# A helical minibinder against a Stenotrophomonas DUF551 protein

A glutamate on a loop, faced by a row of binder arginines, was the landmark of this site on the DUF551 domain-containing protein from an unclassified Stenotrophomonas. Beside it lay a hydrophobic surface and a helical patch bearing histidines. The starting minibinder, 66 residues long, covered the area with two helices. All structures and changes in binding described here came from computation, and none was measured.

Target sequence: MTDMKQQVRKTLDSVTMPPLIGPLADLPDHVKQVVEAYGRACAREAIVAALRAAPEWQPIETAPENKLVVVGWMDDEGADRQEFDYIEDGLWIHHADLVEHAQMVAPPGSKMPKEQPPYQWWIDLPAFPAARPRGVKDAT

Starting binder: MSEEALRELSERLRRRIRILRQMMRYYEYEWPRRGGDPSPDDYDYRMYYFLRSRLEFYQDLLRALQ

A model of the two together, with the target as the first chain:
């Protein structure tokens, strides 16, 4: 069984199907069972479609302008690294800010970040929760 | 500086401010999920305050243009 098949099953098992109400509640039990089986099959297909649409890492050359993304690279020691960054007018702004900061505050002899970022791939940000963790100051 | 150039610079600063706040939210979200108080030596703690310093810098520049 593949990892996707296992995840689809796990996700589907967590879904609470709505009860049959109104005219549907009056159907014979064997017909209700068919309707409920069809509903689960539809839910399964929707879950498969959503998992297939999940973002994948893309070559850094295709990164969008003016949008915060997650960038990734393999460092010289073979470790996977990730960071937030965005492009403005062809320049990775967060990296440029870090280079500028290091130049201003690093002690003599410190390892300095390279001017060219090491980025190899990018991916869309994971969804951030719609509700904020605290109250609504922005409403005022 | 022309009014158009000033407007474009202000819009650039506002975008940078918005994106910095977006990055800071991810660090704020991560800290509670780690289950402890951040240490000054912690990478995420240092990165958050670096971002905050940049945010204040861009806000000061924007204020100076108005």
């Amino acid at each position: 069984m593949t990892d996707m098949k296992q995840q689809v099953r796990k996700t589907l098992d967590s879904v609470t199907m709505p009860p049959l109400i109104g005219p549907l509640a009056d159907l014979p039990d064997h017909v209700k069972q068919v309707v409920e089986a069809y509903g689960r099959a539809c839910a399964r297909e929707a879950i498969v479609a959503a998992l297939r649409a999940a973002p994948e890492w893309q070559p850094i050359e295709t990164a969008p302008e003016n949008k915060l993304v997650v960038v990734g690279w393999m460092d010289d020691e073979g470790a996977d690294r990730q960071e937030f960054d965005y492009i403005e007018d062809g320049l990775w702004i967060h990296h440029a800010d870090l280079v500028e900061h290091a130049q201003m505050v690093a002690p003599p002899g410190s390892k300095m970040p390279k001017e060219q970022p090491p980025y190899q791939w990018w991916i869309d940000l994971p969804a951030f929760p719609a509700a904020r963790p605290r109250g609504v100051k922005d409403a005022t | 500086m022309s009014e158009e150039a000033l407007r474009e610079l202000s819009e650039r600063l506002r975008r940078r401010i918005r994106i910095l706040r977006q990055m800071m939210r991810y660090y704020e979200y991560e800290w509670p999920r780690r289950g402890g108080d951040p240490s000054p030596d912690d990478y995420d703690y240092r990165m958050y305050y670096f971002l905050r310093s940049r945010l204040e810098f861009y806000q000061d520049l924007l204020r100076a243009l108005q």

Each mutant was built on the baseline, the best design up to that point, and compared with it. All substitutions were in the binder.

## The target's strands and loops

The predicted affinity of the Y43F mutant came out behind that of the baseline. Tyr43, on binder helix 2, had formed a hydrogen bond with the target's Glu83, whereas phenylalanine, lacking the hydroxyl, made no lasting contact. The bond probably mattered because nothing else in this design held Glu83.

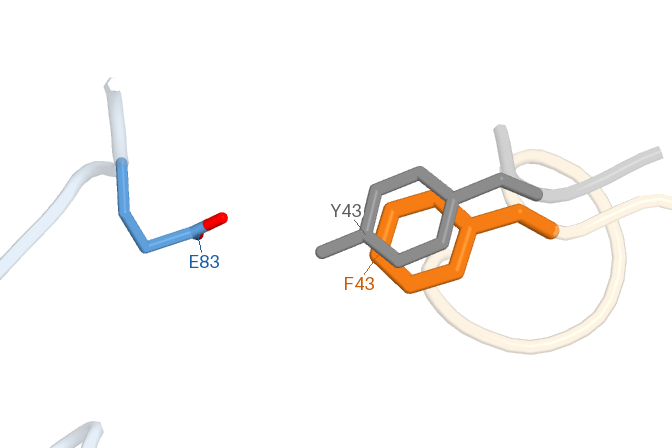
Y43F beside the target's Glu83, with the old side chain in gray, the new one in orange and the target residue in blue. Here and below, any dashes link polar atoms that lie close in one sampled model; only those that persist from model to model count as bonds in the text.

Y26L, on helix 1, was predicted to leave the binder about as potent as the baseline. Tyr26 had rested against the target's Phe84, Leu125, Pro126 and Phe128 and hydrogen-bonded to the Pro126 backbone. Leucine kept only the contacts with the phenylalanines, which suggested that covering those rings was enough. The substitution was not adopted.

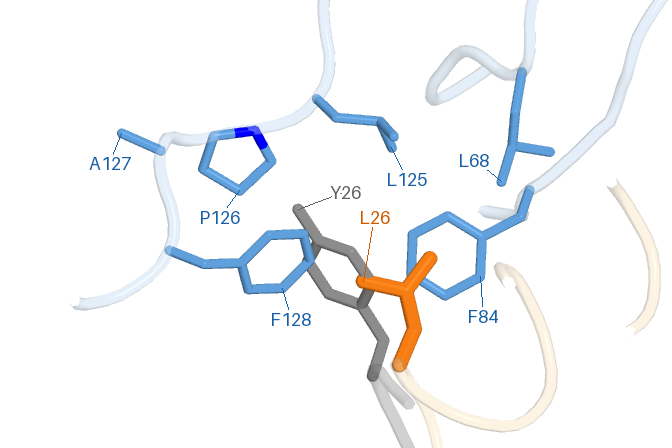
Y26L among target residues including Phe84, Leu125, Pro126 and Phe128.

R12K+R25N+Y58F pushed predicted binding downward. The binder's Lys12 still leaned on the target's Glu88 and paired with Asp89, but lacked arginine's salt bridge to Glu88. Asn25 lost touch with the target's Phe128, Phe58 could not hydrogen-bond to its Asp97, and the bond from binder Tyr26 to the target backbone also disappeared. Any of these losses could have contributed.

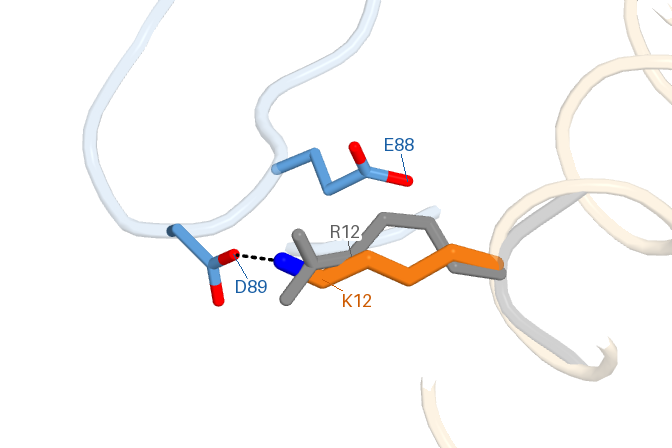
R12K near the target's Glu88 and Asp89, with the old binder superimposed on the new pose.

## Binder helix 2 and the target's helical patch

The Q22F+F50S+R54N change sharply decreased the binder's computed affinity. In the baseline, Gln22 had touched the target's Leu68, Phe50 had lain across its His94, Asp97, Leu98 and His101, and Arg54 had paired with its Asp97 and Glu100. The mutant could not be placed reliably on the target. Trading a broad ring for a small serine was a plausible cause, though the substitutions were not separated.

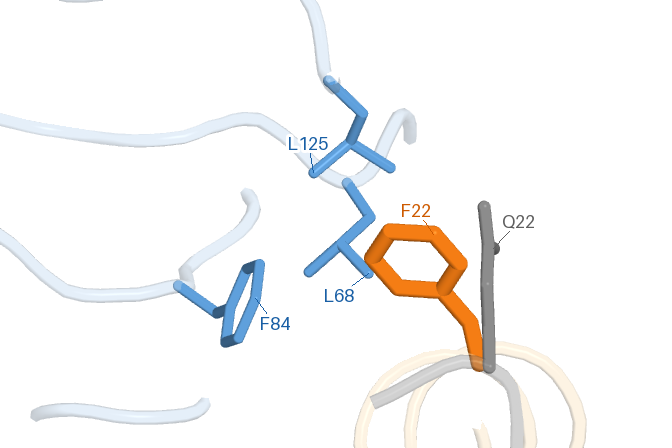
Q22F near the target's Leu68, Phe84 and Leu125, with the mutant superimposed on the earlier design's pose.

The L61Q mutant's predicted affinity increased, and it became the baseline. Neither leucine nor glutamine at this helix 2 position made a persistent contact with the target, and binder Tyr26 even lost its hydrogen bond to the target's Pro126 backbone. The contacts did not explain the gain.

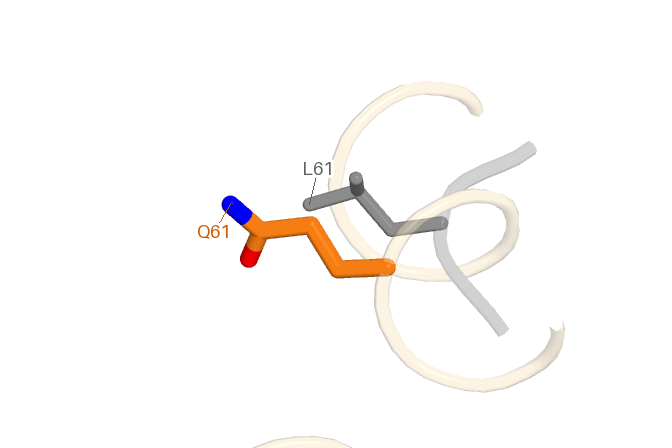
L61Q on the binder, with no target residue near enough to be drawn.

Set against the new baseline, the modelled affinity of R12L+Y26F+F50Q came out far behind. No dependable binding arrangement emerged. Leucine could not reproduce the salt bridges from Arg12 to the target's Glu88 and Asp89, and glutamine removed the Phe50 ring from the target's helical patch. Both seemed likelier causes than Y26F, which preserved the ring that had met the target's Phe84 and Phe128, but none was tested alone.

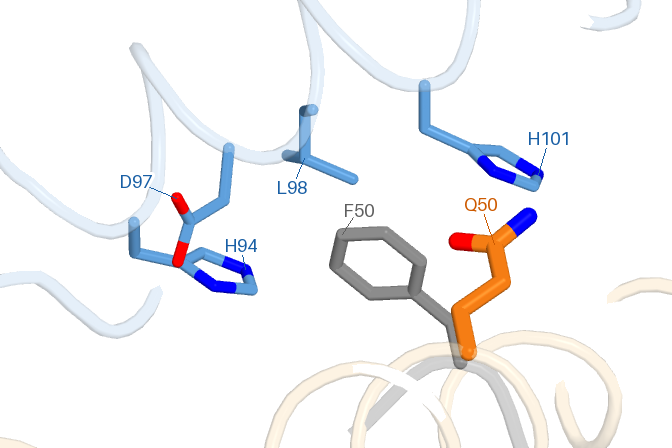
F50Q against the target's His94, Asp97, Leu98 and His101, with the mutant superimposed on the earlier design's pose.

M47R+L51A+R54I, all on helix 2, was predicted to make the binder more potent than the baseline. Met47 had rested on the target's His94, while Arg47 lay against its Glu83 and formed a salt bridge. Ala51, like the leucine before it, only grazed His94. Ile54 gave up arginine's salt bridges to the target's Asp97 and Glu100 but stayed in contact with Asp97.

The binder also shifted, bringing its Gln22 and Tyr26 against the target's Leu125 and restoring the hydrogen bond to the Pro126 backbone. The new charge pair and the altered seating may both have helped, although no single substitution could be credited. All three were carried forward with L61Q.

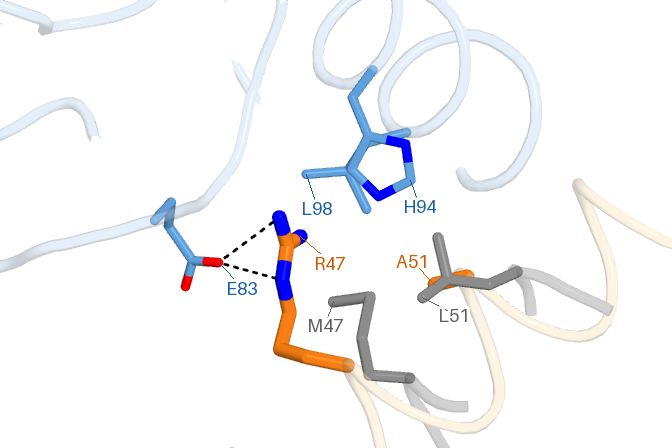
M47R and L51A beside the target's Glu83, His94 and Leu98.

## Binder helix 1 and the hydrophobic surface

Q22E moved predicted binding essentially nowhere and was not kept. The binder's Gln22 had touched the target's Leu68 and Leu125, and glutamate retained only Leu68. The position appeared to accept a negative charge on a side chain of similar shape.

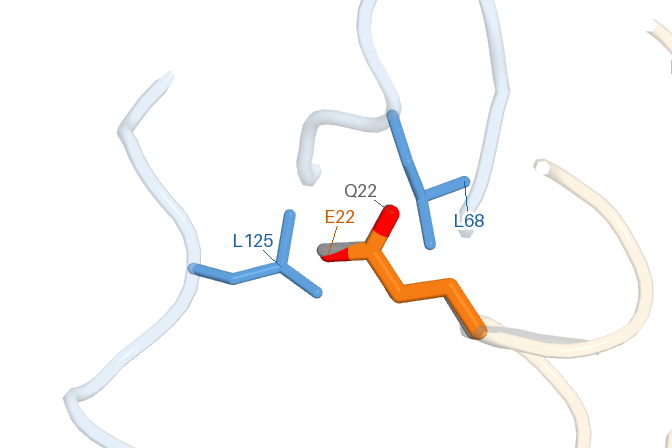
Q22E beside the target's Leu68 and Leu125.

The Q22E+Y26Q+F57K change greatly decreased the binder's expected affinity. The modelled complex was too uncertain to show new contacts. Gln22 and Tyr26 had together covered the target's Leu68, Phe84, Leu125, Pro126 and Phe128, while Phe57, on binder helix 2, had no regular partner on the target. Since Q22E alone had been tolerated, the loss presumably involved the other substitutions or their combination. Weakening neighbouring contacts together might have been too much, or lysine might have disturbed the binder's own packing.

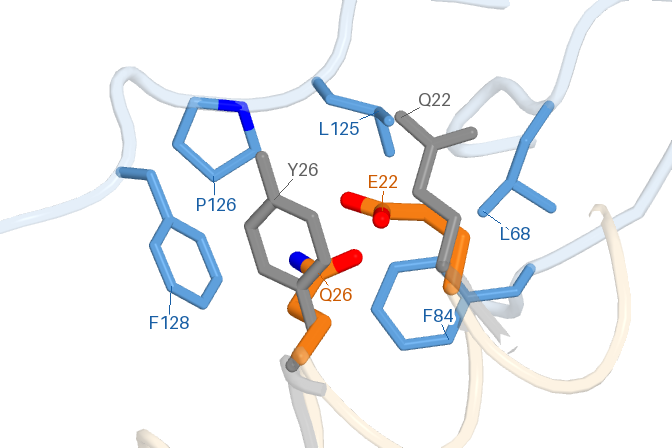
Y26Q and Q22E near the target's Leu68, Phe84, Leu125 and Phe128, with the mutant superimposed on the earlier design's pose.

The R25A+Y26Q+D37I mutant's computed affinity was roughly maintained, and the baseline stood. Ala25 only brushed the target's Phe128, where arginine had packed. Gln26 lost the contact and hydrogen bond with the target's Pro126 but still met Phe84, Leu125 and Phe128, which apparently sufficed. Binder loop position 37 had no lasting target contact before or after, and Tyr43 stopped leaning on the target's Glu83.

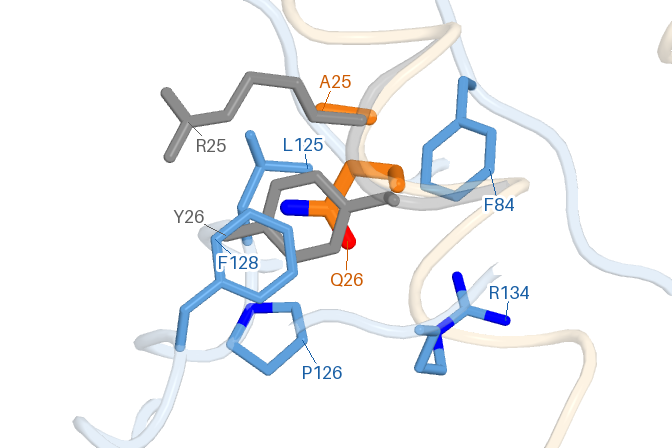
Y26Q and R25A with the target's Phe84, Leu125, Pro126, Phe128 and Arg134.

## The target's glutamates and the rim of the interface

The predicted affinity of R12D+R15A+F50L came out far behind that of the baseline. Binder Arg12 and Arg15 had formed salt bridges with the target's Glu88, and Arg15 had also hydrogen-bonded to its Asn66. The mutant had no trustworthy placement, so any explanation was tentative. Aspartate would put like charge beside Glu88, alanine could supply neither polar bond, and leucine would probably cover less of the target's helical patch than Phe50 had.

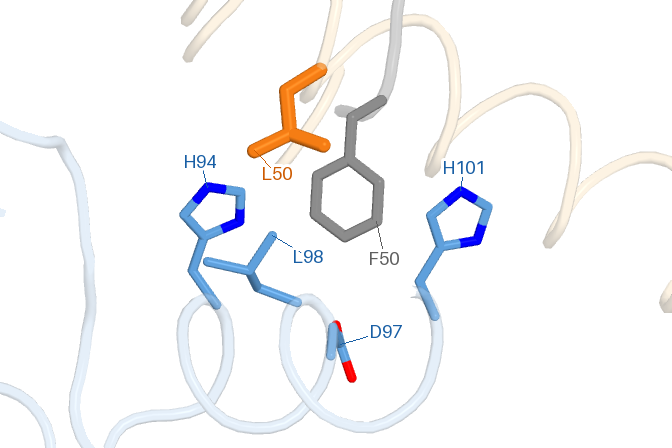
F50L with the target's His94, Asp97, Leu98 and His101.

Y43R was expected to leave the binder about equally potent, and it was not adopted. Tyr43 had packed against and hydrogen-bonded to the target's Glu83, whereas arginine sat near the target's similarly charged Arg81. The contrast with Y43F may have reflected the changed baseline, in which binder Arg47 also held Glu83 and could have made the tyrosine dispensable.

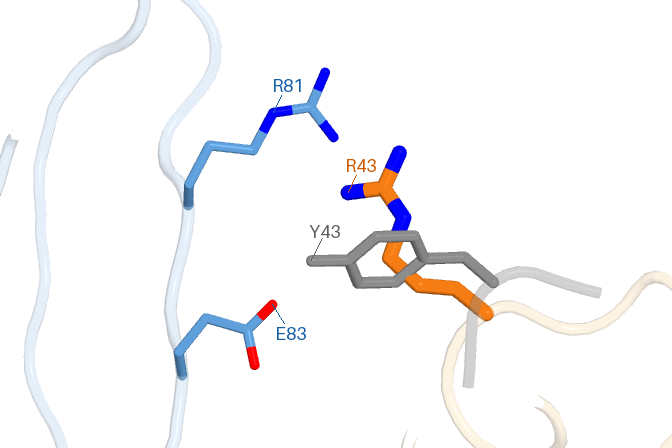
Y43R near the target's Arg81 and Glu83.

R33G pushed modelled binding neither up nor down to any clear degree. This helix 1 position made no sustained target contact as arginine or glycine. A new contact between binder Leu20 and the target's Tyr86 brought no evident benefit, and Arg33 was retained.

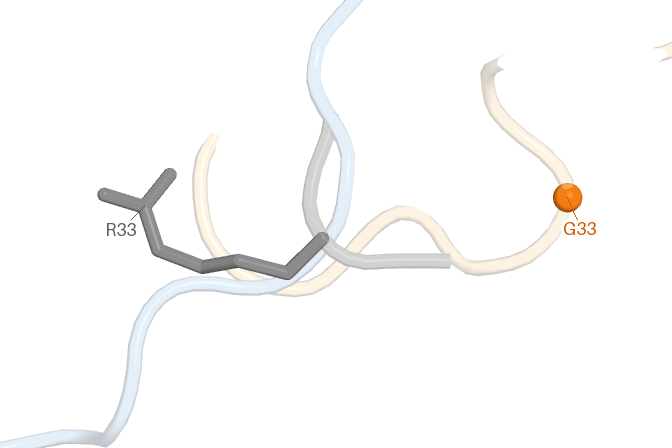
R33G with the old binder superimposed on the new pose and no target residue near enough to be drawn.

On its own, the Y26Q change did not appreciably alter predicted affinity, and the tyrosine stayed. Glutamine again lay against the target's Phe84, Leu125 and Phe128 while letting go of Pro126, and binder Arg25 slipped off Phe128. Together with Y26L, this suggested that neither the aromatic ring nor its hydrogen bond was essential at position 26.

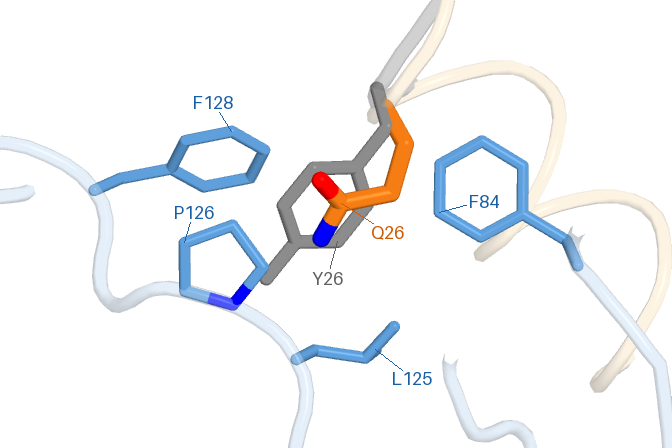
Y26Q among the target's Phe84, Leu125, Pro126 and Phe128.

The Q66E mutant's expected affinity was about maintained. Neither side chain engaged the target steadily from the binder's C-terminus, so the added charge probably had little to act on. The baseline was unchanged.

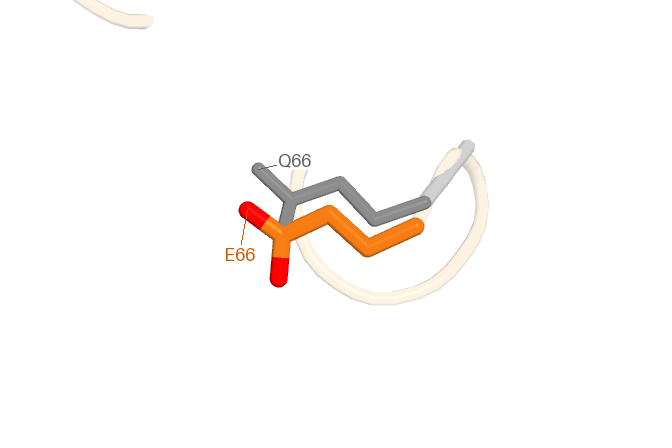
Q66E on the binder, with no target residue near enough to be drawn.

## Along binder helix 1

The computed affinity of the I19A mutant came out behind that of the baseline. Ile19 had spanned the target's Leu68 and Tyr86, but alanine reached only Tyr86. Binder Met23 gained a contact with Tyr86, while Arg15 lost its hydrogen bond to the target's Asn66 and Tyr43 its packing against the target's Glu83. A methyl group was probably too small to fill this hydrophobic spot.

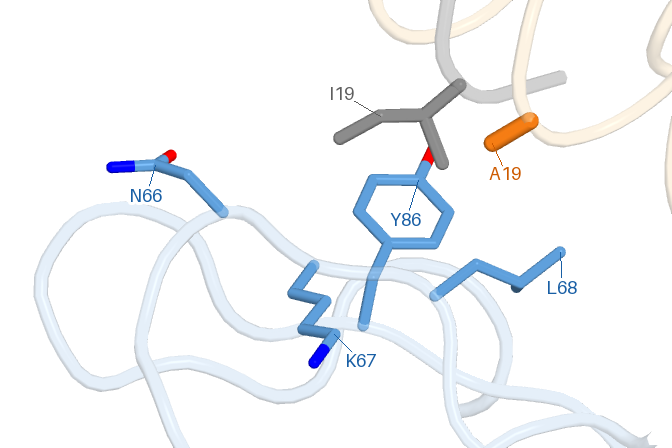
I19A beside the target's Asn66, Lys67, Leu68 and Tyr86.

R25A was predicted to leave the binder about as potent as the baseline and was not carried forward. Arginine had lain against the target's Phe128, whereas alanine merely skimmed Phe128 and Pro129. The binder shifted, taking Gln22 off the target's Leu68 and Leu125, and Tyr26 off Leu125. This end of the interface seemed to tolerate some loosening.

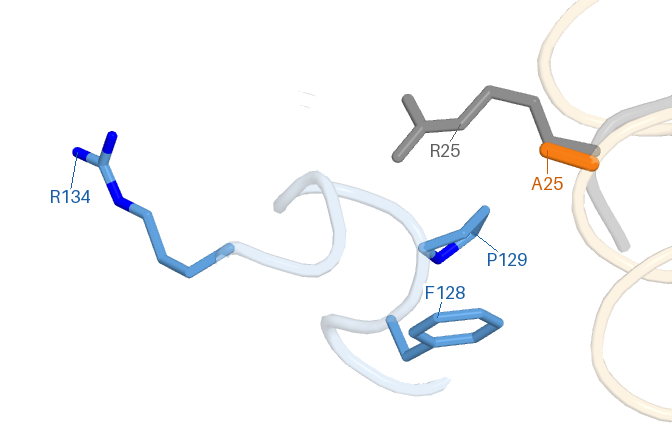
R25A near the target's Phe128, Pro129 and Arg134.

I19V+E28Q+R47K pushed computed binding downward. Val19 still met the target's Leu68 and Tyr86, and Gln28 lost only a glancing contact with its Lys137. On helix 2, Lys47 kept the packing and salt bridge with the target's Glu83 and added a hydrogen bond to its Gln82 backbone. The binder moved, however, separating Arg15 from the target's Asn66 and Arg16 from its Tyr86, which binder Met23 now touched. That rearrangement may have caused the decline, but it could not be traced to one substitution.

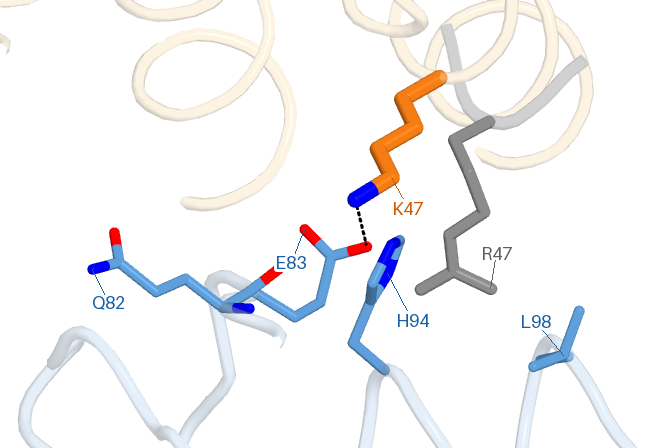
R47K with the target's Gln82, Glu83, His94 and Leu98.

The R33K change did not noticeably alter the binder's predicted affinity and was not kept. Lysine preserved the positive charge and, like arginine, had no stable partner on the target. As with R33G, this suggested that the side chain contributed little.

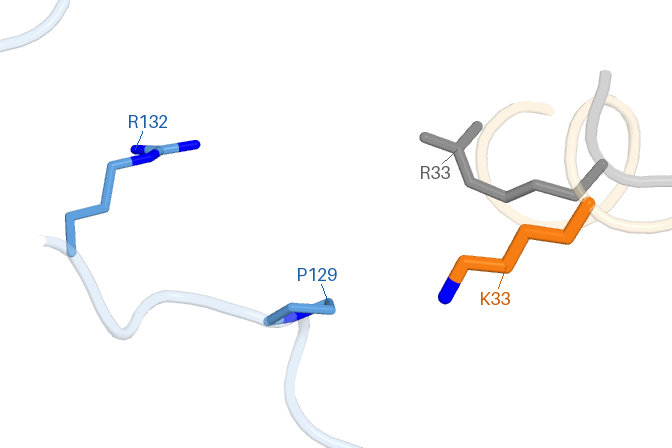
R33K near the target's Pro129 and Arg132.

## The whole interface

The best design carried M47R+L51A+R54I+L61Q. It was predicted to bind better than the starting binder, and its interface was modelled with confidence.

Final binder: MSEEALRELSERLRRRIRILRQMMRYYEYEWPRRGGDPSPDDYDYRRYYFARSILEFYQDQLRALQ

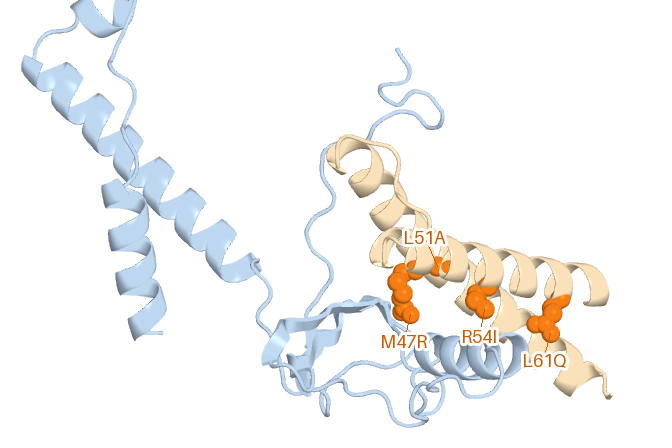
The final complex, with the target in pale blue, the binder in pale orange and the side chains that differ from the start as orange spheres.

On binder helix 1, the predictions favored arginines at positions 12, 15 and 16 around the target's Glu88, and a hydrophobic side chain the size of Ile19 across its Leu68 and Tyr86. The evidence was most direct for Ile19, since Arg12 and Arg15 were changed only in combinations and Arg16 never was. Binder Met23 and Tyr27, also unvaried, covered the target's Phe84. Positions 22, 25 and 26 were more forgiving individually, with leucine or glutamine serving about as well as Tyr26.

On helix 2, the predictions favored Phe50 against the target's His94, Asp97, Leu98 and His101. Every mutant that replaced it fared far worse, although each carried other substitutions. They also favored a polar partner for the target's Glu83, supplied by Tyr43 and Arg47. Beside the target's Asp97, the best design used Ile54 for packing and Tyr58 for a hydrogen bond, with no salt bridge needed. Glutamine was preferred to leucine at binder position 61 for reasons the contacts did not reveal.

The changes to avoid, according to these predictions, were shrinking Ile19, removing the Phe50 ring, stripping the arginines from around the target's Glu88, leaving its Glu83 without a partner, and combining Q22E+Y26Q+F57K.